# Fitting a nanobody to a helical surface

How can a binder cover small nonpolar side chains while accommodating the charges beside them? That is the problem posed by a largely helical site on a dinitrogenase iron-molybdenum cofactor biosynthesis domain-containing protein from Planctomycetota. All structures here are computed, as is every judgment of whether binding rises or falls; nothing is measured.

Target sequence: MKIAVTSTGKTSDSQVDQRFGRAAYFIIVDTETMDFSAIENENVAAAGGAGISSAKAVIDACAEVVLTGNCGPNAERTLSVAGVKLYTGVAGTVSEAIELFRNGNLAEAGGPNVQSRFGTGN

Starting nanobody (VHH): EVQLVESGGGLVQTGGSLRLSCTASGSLASFFFLGWYRQVPGTQYELVAGITSSGNTKYEDSVKGRFTISRDNAKNTLYLQMNSLKPEDTGMYYCAGLFEDTMGASWGQGTQVTVSS

Modelled complex:
């Protein structure tokens, strides 16, 4: 599976960026191969909303999971519609965050709770 | 505002196939993300298959290899080809999308798929 981690730098030793919408980079990791790549978020310097632009980048990268510090409600809703599971309150390095996720040591905001906050009365 | 209308649902036997269509009242290219969702009784909506404007696709694990999402921007239509259908695929199927500019959502009204044993 592919995981997106908001990051202050281009490497897995970088710190998790605490702001989803204004993160400096997204580190995309394939958990089966442990290959990773960095996407620079500065590409959204135009007049678009930062949280929306960040959600688009993550979705377009085909990430199934996002690890980040804080995420605004509009970005959270967008990720949920696109079937992206969101983990907030994540700290430390990118590599540490990935290991916590793989070991099942992060609290997931996805699934039934995310669906409930999504307004199940469509 | 672009409206989405689903069609192609119906009753089919286990192992059968259906092709769902979702026609947009405007340009399908106005959507960044388009998907098919199903409602399992007593649960939330779940994404079955999705496609981005760049053509990247994703599928729920239970449908991988059996379902194919595609879109034809010239016909303003999103498709879901559903092969090797199982009784657990029974549900109301919805088409929805996220607008490119606002990332707001537009939802269709749904089409029923029923798979008999």
């Amino acid at each position: 599976m592919k995981i997106a981690v908001t990051s202050t730098g281009k490497t897995s030793d970088s710190q998790v960026d605490q702001r989803f919408g204004r993160a400096a980079y997204f580190i995309i990791v394939d958990t089966e191969t442990m290959d990773f790549s960095a996407i620079e978020n500065e590409n959204v310097a135009a007049a678009g909303g930062a949280g929306i632009s960040s959600a688009k980048a993550v979705i377009d990268a085909c990430a199934e999971v996002v690890l980040t510090g804080n995420c605004g409600p509009n970005a959270e809703r967008t990720l949920s519609v696109a079937g992206v599971k969101l983990y907030t309150g994540v700290a430390g390095t990118v590599s540490e965050a990935i290991e916590l996720f793989r070991n099942g040591n992060l609290a997931e905001a996805g699934g039934p709770n995310v669906q409930s906050r999504f307004g199940t009365g469509n | 505002e672009v409206q989405l209308v689903e069609s192609g649902g119906g009753l089919v036997q286990t192992g059968g196939s259906l092709r769902l269509s979702c026609t947009a009242s405007g340009s399908l290219a106005s959507f960044f993300f388009l998907g098919w969702y199903r409602q399992v009784p007593g649960t939330q909506y779940e994404l079955v298959a999705g496609i981005t404007s760049s053509g990247n696709t994703k599928y729920e694990d239970s449908v991988k290899g059996r379902f194919t999402i595609s879109r034809d921007n010239a016909k303003n239509t999103l498709y879901l080809q559903m092969n090797s259908l199982k009784p657990e695929d029974t549900g109301m199927y919805y088409c929805a999308g996220l607008f490119e500019d606002t990332m707001g959502a537009s939802w269709g009204q749904g089409t029923q798929v029923t798979v008999s044993s």

Numbering is sequential along each chain rather than by an antibody scheme. Each variant carries one substitution in the binder and is compared with the parent sequence, the best design up to that point.

## Around the target's Ala82 and Asp60

Problem. Leu98 in CDR3 rests against target Val81. After L98R, does the binder attach better?

Solution. No, it is predicted to attach far less well, and the model cannot place it reliably. A charged side chain is probably costly to bury against valine.

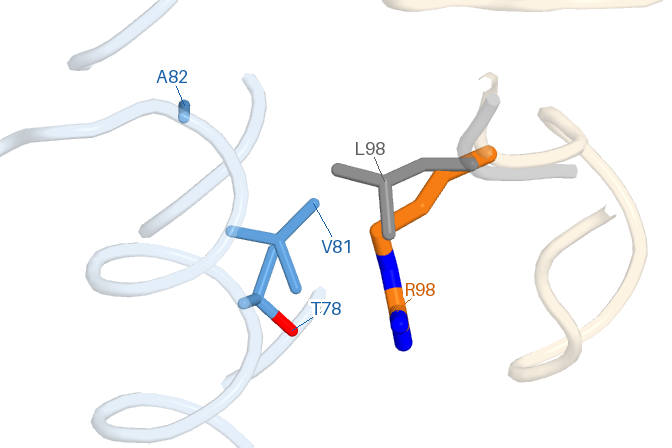
L98R with target Thr78, Val81 and Ala82, showing the old side chain in gray, the new one in orange and the target's residues in blue. Here and below, any dashes link polar atoms that lie close in one sampled model; the text goes by what most predictions agree on, which may be fewer bonds.

Problem. Lys58 in CDR2 hydrogen-bonds to the backbone of target Ala82. What happens to binding with K58H?

Solution. Predicted binding decreases. Histidine lies against target Glu64 and gives up the hydrogen bond, perhaps because it lacks lysine's reach.

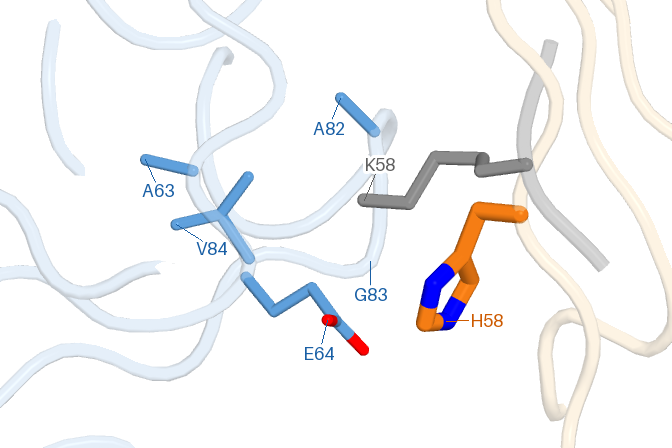
K58H with target Glu64, Ala82 and Gly83.

Problem. Phe33 in CDR1 covers target Ala82. Would you expect F33V to help the binder engage?

Solution. No, it should greatly hinder engagement, and no dependable binding geometry emerges. Alanine offers only a methyl group, so the binder may need a broad ring to fill the surrounding space.

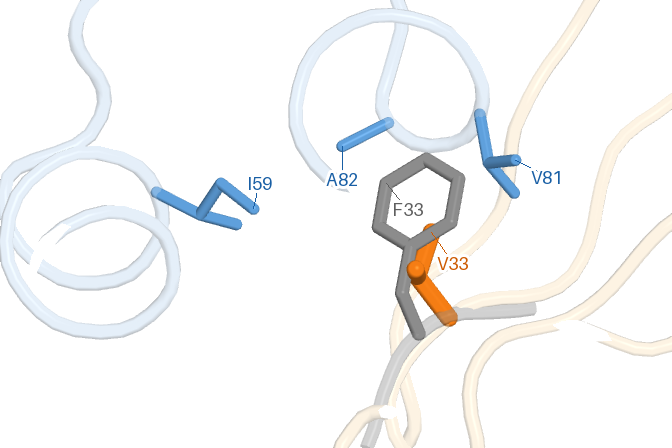
F33V with target Ile59, Val81 and Ala82.

Problem. Thr52 in CDR2 only grazes target Ile59 and Asp60. Is T52F a favourable change?

Solution. No, it is predicted to be unfavourable. The ring settles against target Ile59, but the binder shifts and its Asn56 leaves target Cys62. The added bulk seems to displace more than it gains.

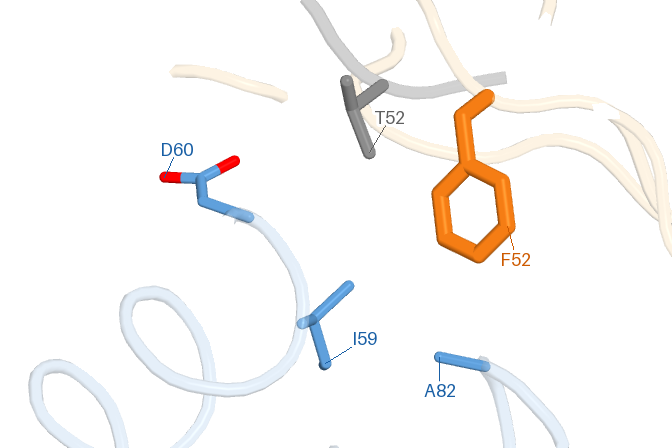
T52F with target Ile59, Asp60 and Ala82.

Problem. Leu98 in CDR3 meets target Val81. How does predicted affinity change with L98F?

Solution. Predicted affinity falls. Phenylalanine keeps that contact, while binder Tyr45 gains a backbone hydrogen bond with target Val114 and binder Leu47 reaches target Ala82. However, binder Lys58 loses its hydrogen bond, and binder Phe32 and Met103 leave target Asp60 and Lys56, respectively. Shape apparently matters here as well as hydrophobicity.

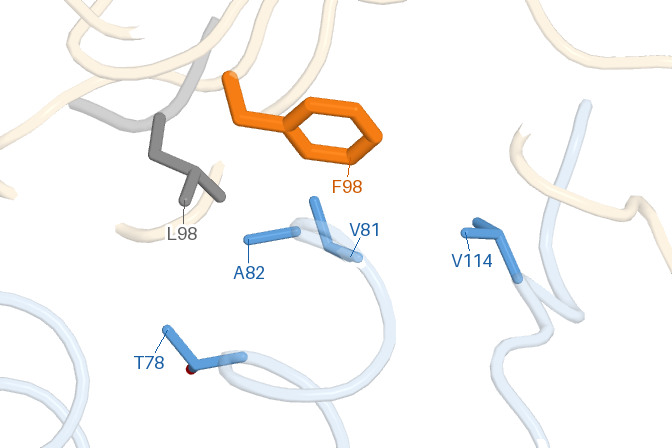
L98F with target Thr78, Val81, Ala82 and Val114.

## CDR3 and the CDR2 edge

Problem. Phe99 in CDR3 has no consistent contact with the target. Does the binder attach better after F99Y?

Solution. Yes, it is predicted to attach better, and F99Y joins the parent sequence. Tyrosine merely brushes target Ile52. Binder Glu100 now lies against target Lys56, while binder Met103 leaves target Ile52 and Lys56, and binder Phe32 leaves target Asp60. These contacts do not clearly explain the gain, though the hydroxyl may influence how the loop sits.

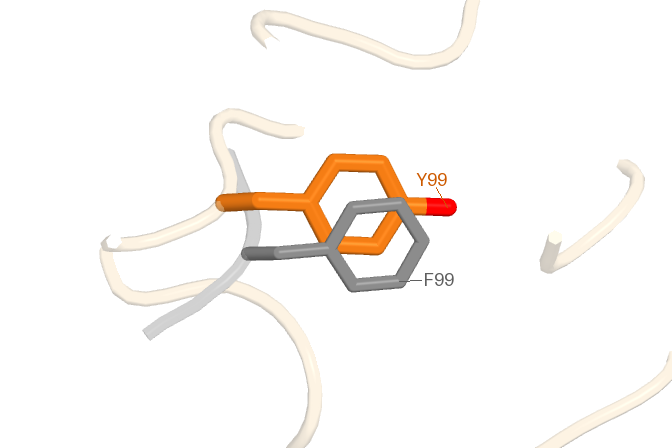
F99Y, with no target residue close enough to be drawn.

Problem. Asn56 in CDR2 leans on target Cys62. What happens to binding with N56T?

Solution. Predicted binding decreases sharply. Threonine keeps the contact, but the binder repositions and its Met103 returns to target Ile52. The contacts leave so large a loss unexplained; branching next to the backbone might strain CDR2.

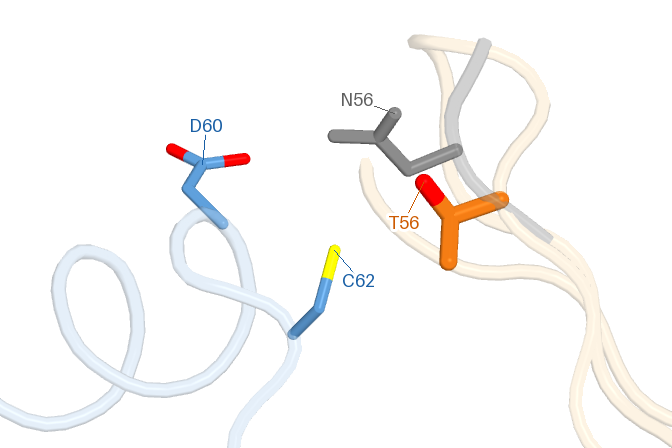
N56T with target Asp60 and Cys62.

Problem. Thr102 in CDR3 sits against target Ile52. Would you expect T102N to help engagement?

Solution. No, it is expected to hinder engagement. Asparagine makes only glancing contact, and its polar amide is probably a poorer partner for isoleucine than threonine's methyl group.

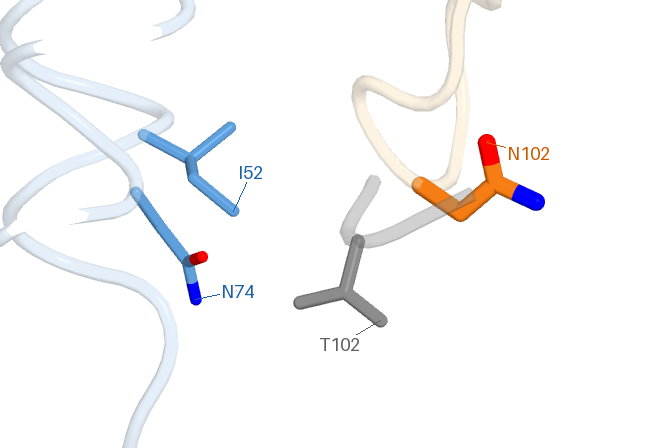
T102N with target Ile52 and Asn74.

Problem. Leu98 in CDR3 still contacts target Val81. Is L98R favourable in a parent sequence that carries F99Y?

Solution. No, the prediction is again strongly unfavourable, with no trustworthy placement. The neighbouring tyrosine does not appear to make a charge any more acceptable at this nonpolar spot.

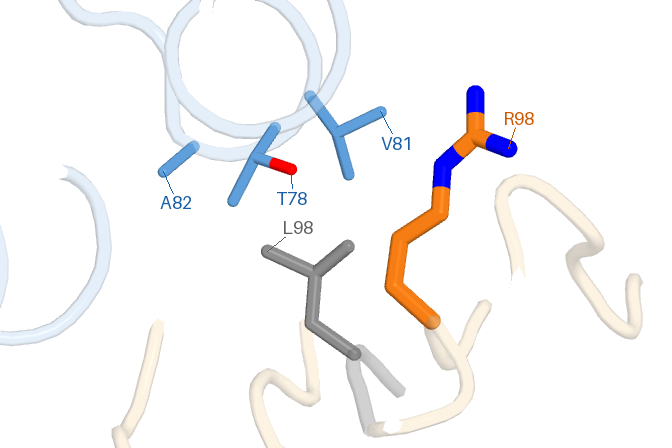
L98R with target Thr78, Val81 and Ala82.

## CDR1 and the base of CDR3

Problem. Phe32 in CDR1 lies across target Lys56 and Ile59. How does predicted affinity change with F32Y?

Solution. Predicted affinity falls. Tyrosine keeps both contacts and adds hydrogen bonds to target Asp60 and the backbone of target Lys56. Yet the binder moves: its Glu100 loses its close fit with target Lys56, while its Met103 meets that residue and target Ile52. The new bonds may not repay the cost of moving the binder and stripping water from the hydroxyl.

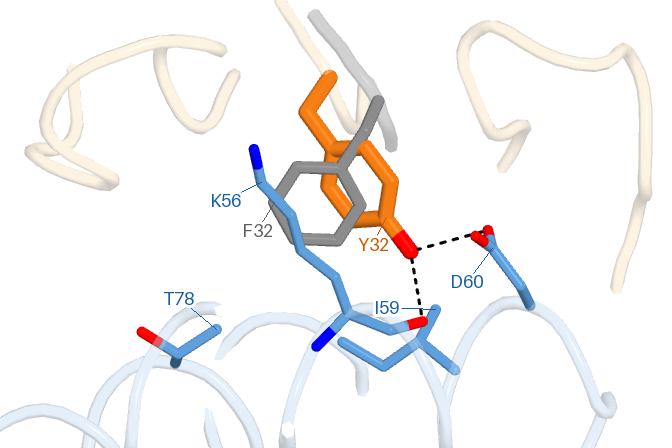
F32Y with target Lys56, Ile59, Asp60 and Thr78.

Problem. Ala105 in CDR3 makes no lasting contact with the target. Does the binder attach better after A105G?

Solution. No, it is predicted to attach less well. Glycine skims target Phe118, the binder shifts, and its Tyr37 and Glu100 loosen from target Val81 and Lys56, respectively. Glycine's flexibility may unsettle the loop.

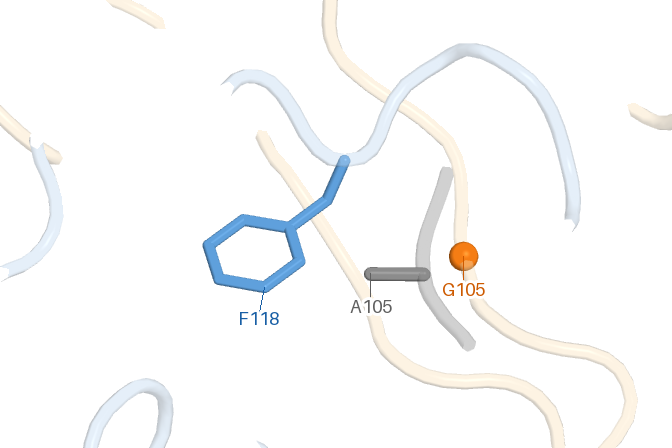
A105G with target Phe118.

Problem. Phe32 in CDR1 spans target Lys56 and Ile59. What happens to binding with F32R?

Solution. Predicted binding decreases steeply, and the arrangement of the complex becomes uncertain. Although target Asp60 is nearby, arginine would probably cover the isoleucine poorly and bring positive charge close to the lysine.

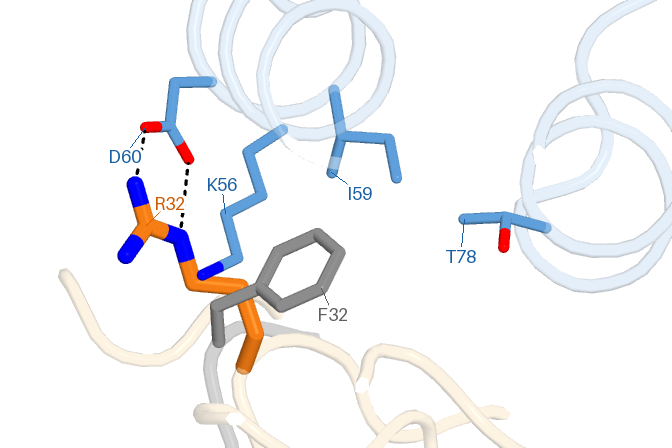
F32R with target Lys56, Ile59, Asp60 and Thr78.

Problem. In this parent sequence, Phe33 in CDR1 contacts target Ile59 and Ala82. Would you expect F33N to help engagement?

Solution. No, it should severely hinder engagement, and the model finds no convincing fit. Like valine, asparagine probably leaves space unfilled, and it also brings polar atoms to a nonpolar patch.

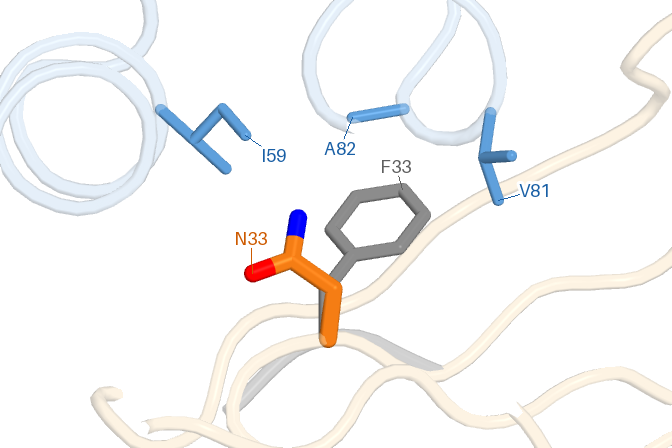
F33N laid onto the earlier design's pose, with target Ile59, Val81 and Ala82.

## Along the two facing helices

Problem. Asp101 in CDR3 lightly touches target Ile52. Is D101S a favourable change?

Solution. Yes, it is predicted to be favourable, and D101S joins F99Y in the parent sequence. Serine's own contact is just as light, but binder Glu100 gains a hydrogen bond to target Ser53 and binder Phe32 reaches target Thr78. Removing a charge next to Glu100 may let the loop seat better.

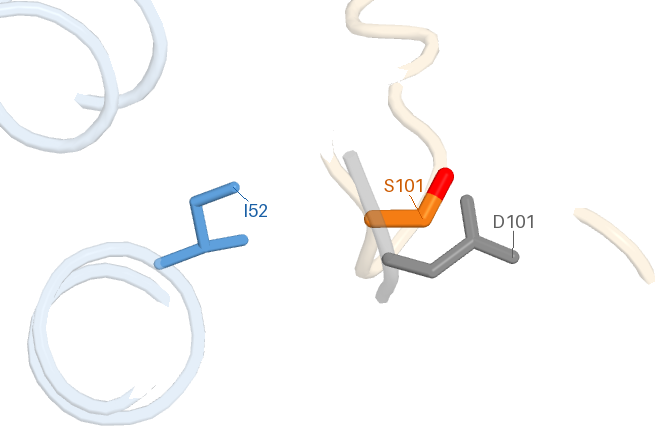
D101S with target Ile52.

Problem. Phe32 in CDR1 now contacts target Lys56, Ile59 and Thr78. How does predicted affinity change with F32E?

Solution. Predicted affinity falls a long way, leaving the binder's position unresolved. Since both charges fare badly and even tyrosine loses ground, the position seems to call for a nonpolar ring.

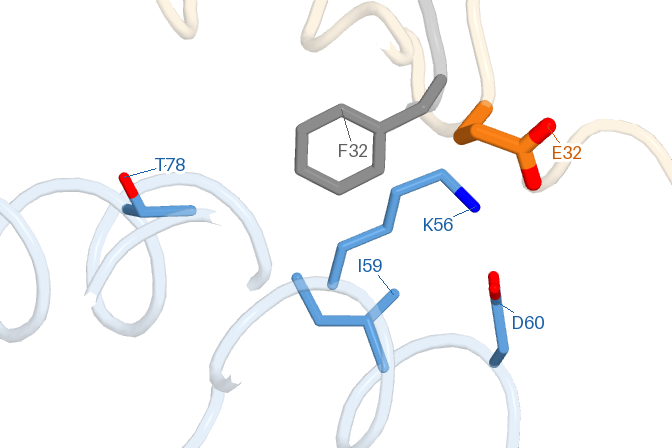
F32E with target Lys56, Ile59, Asp60 and Thr78.

Problem. Glu100 in CDR3 hydrogen-bonds to target Ser53 and lies along target Lys56. Does the binder attach better after E100W?

Solution. No, it is predicted to attach much less well. Tryptophan loses the hydrogen bond and scarcely reaches the lysine. The binder shifts, taking its Phe32 and Leu98 off target Thr78. A slender acidic side chain probably suits this polar, positively charged spot better than a bulky ring.

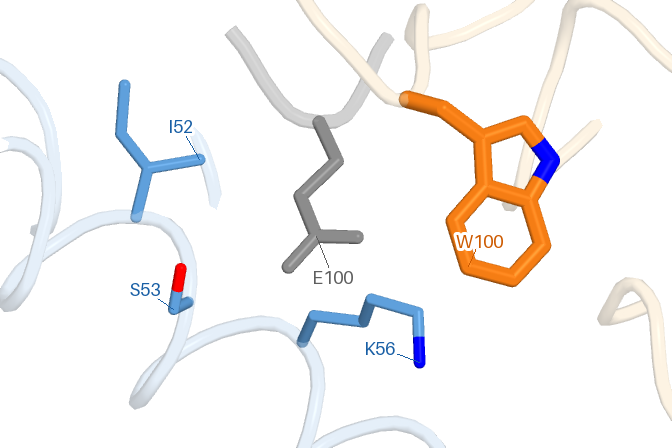
E100W with target Ile52, Ser53 and Lys56.

Problem. Phe33 in CDR1 rests on target Ala82. What happens to binding with F33I?

Solution. Predicted binding decreases greatly, and no reliable complex is modelled. Together with valine and asparagine, isoleucine suggests that hydrophobicity alone is insufficient and that the ring's size or flatness matters.

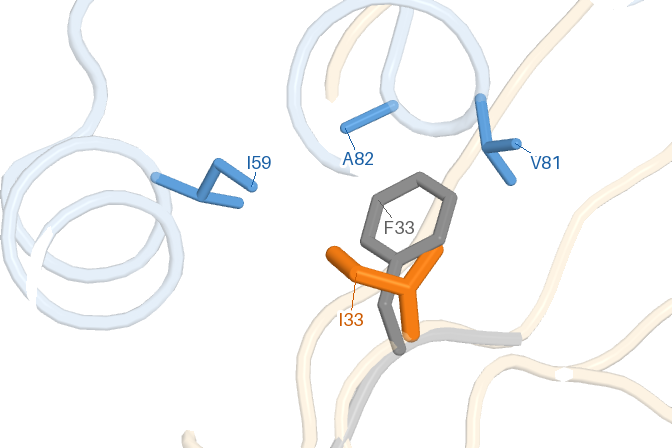
F33I with target Ile59, Val81 and Ala82.

## What the target asks of a binder

The best design carries F99Y and D101S. It is predicted to bind far better than the starting nanobody, and its interface is modelled with confidence.

Best sequence: EVQLVESGGGLVQTGGSLRLSCTASGSLASFFFLGWYRQVPGTQYELVAGITSSGNTKYEDSVKGRFTISRDNAKNTLYLQMNSLKPEDTGMYYCAGLYESTMGASWGQGTQVTVSS

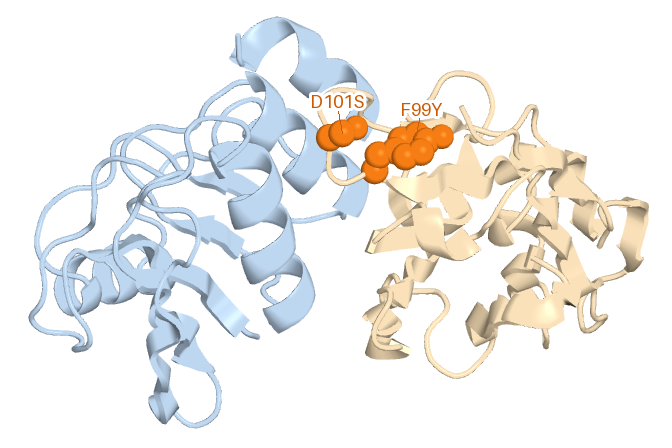
The whole final complex, with the target in pale blue, the binder in pale orange and the side chains that differ from the start as orange spheres.

The predictions favour a closely fitted nonpolar centre: binder Phe32 across target Lys56, Ile59 and Thr78, binder Phe33 over target Ala82, and binder Leu98 against target Thr78, Val81 and Ala82.

Around it, they favour binder Glu100 at target Ser53 and Lys56, binder Lys58 reaching the backbone of target Ala82, and binder Asn56 beside target Cys62. In the framework, Tyr37 hydrogen-bonds to the backbone of target Val81 and Gln44 to target Asn113, though neither is varied here. In CDR3, Tyr99 and a small, uncharged Ser101 are preferred, apparently for indirect effects, and Thr102 and Ala105 are worth keeping.

The predictions weigh against charge at binder positions 32 and 98, smaller side chains at 33, threonine at 56, and bulky rings at 52, 98 and 100. Extra contacts or hydrogen bonds do not by themselves improve predicted binding when the rest of the interface has to move to make them.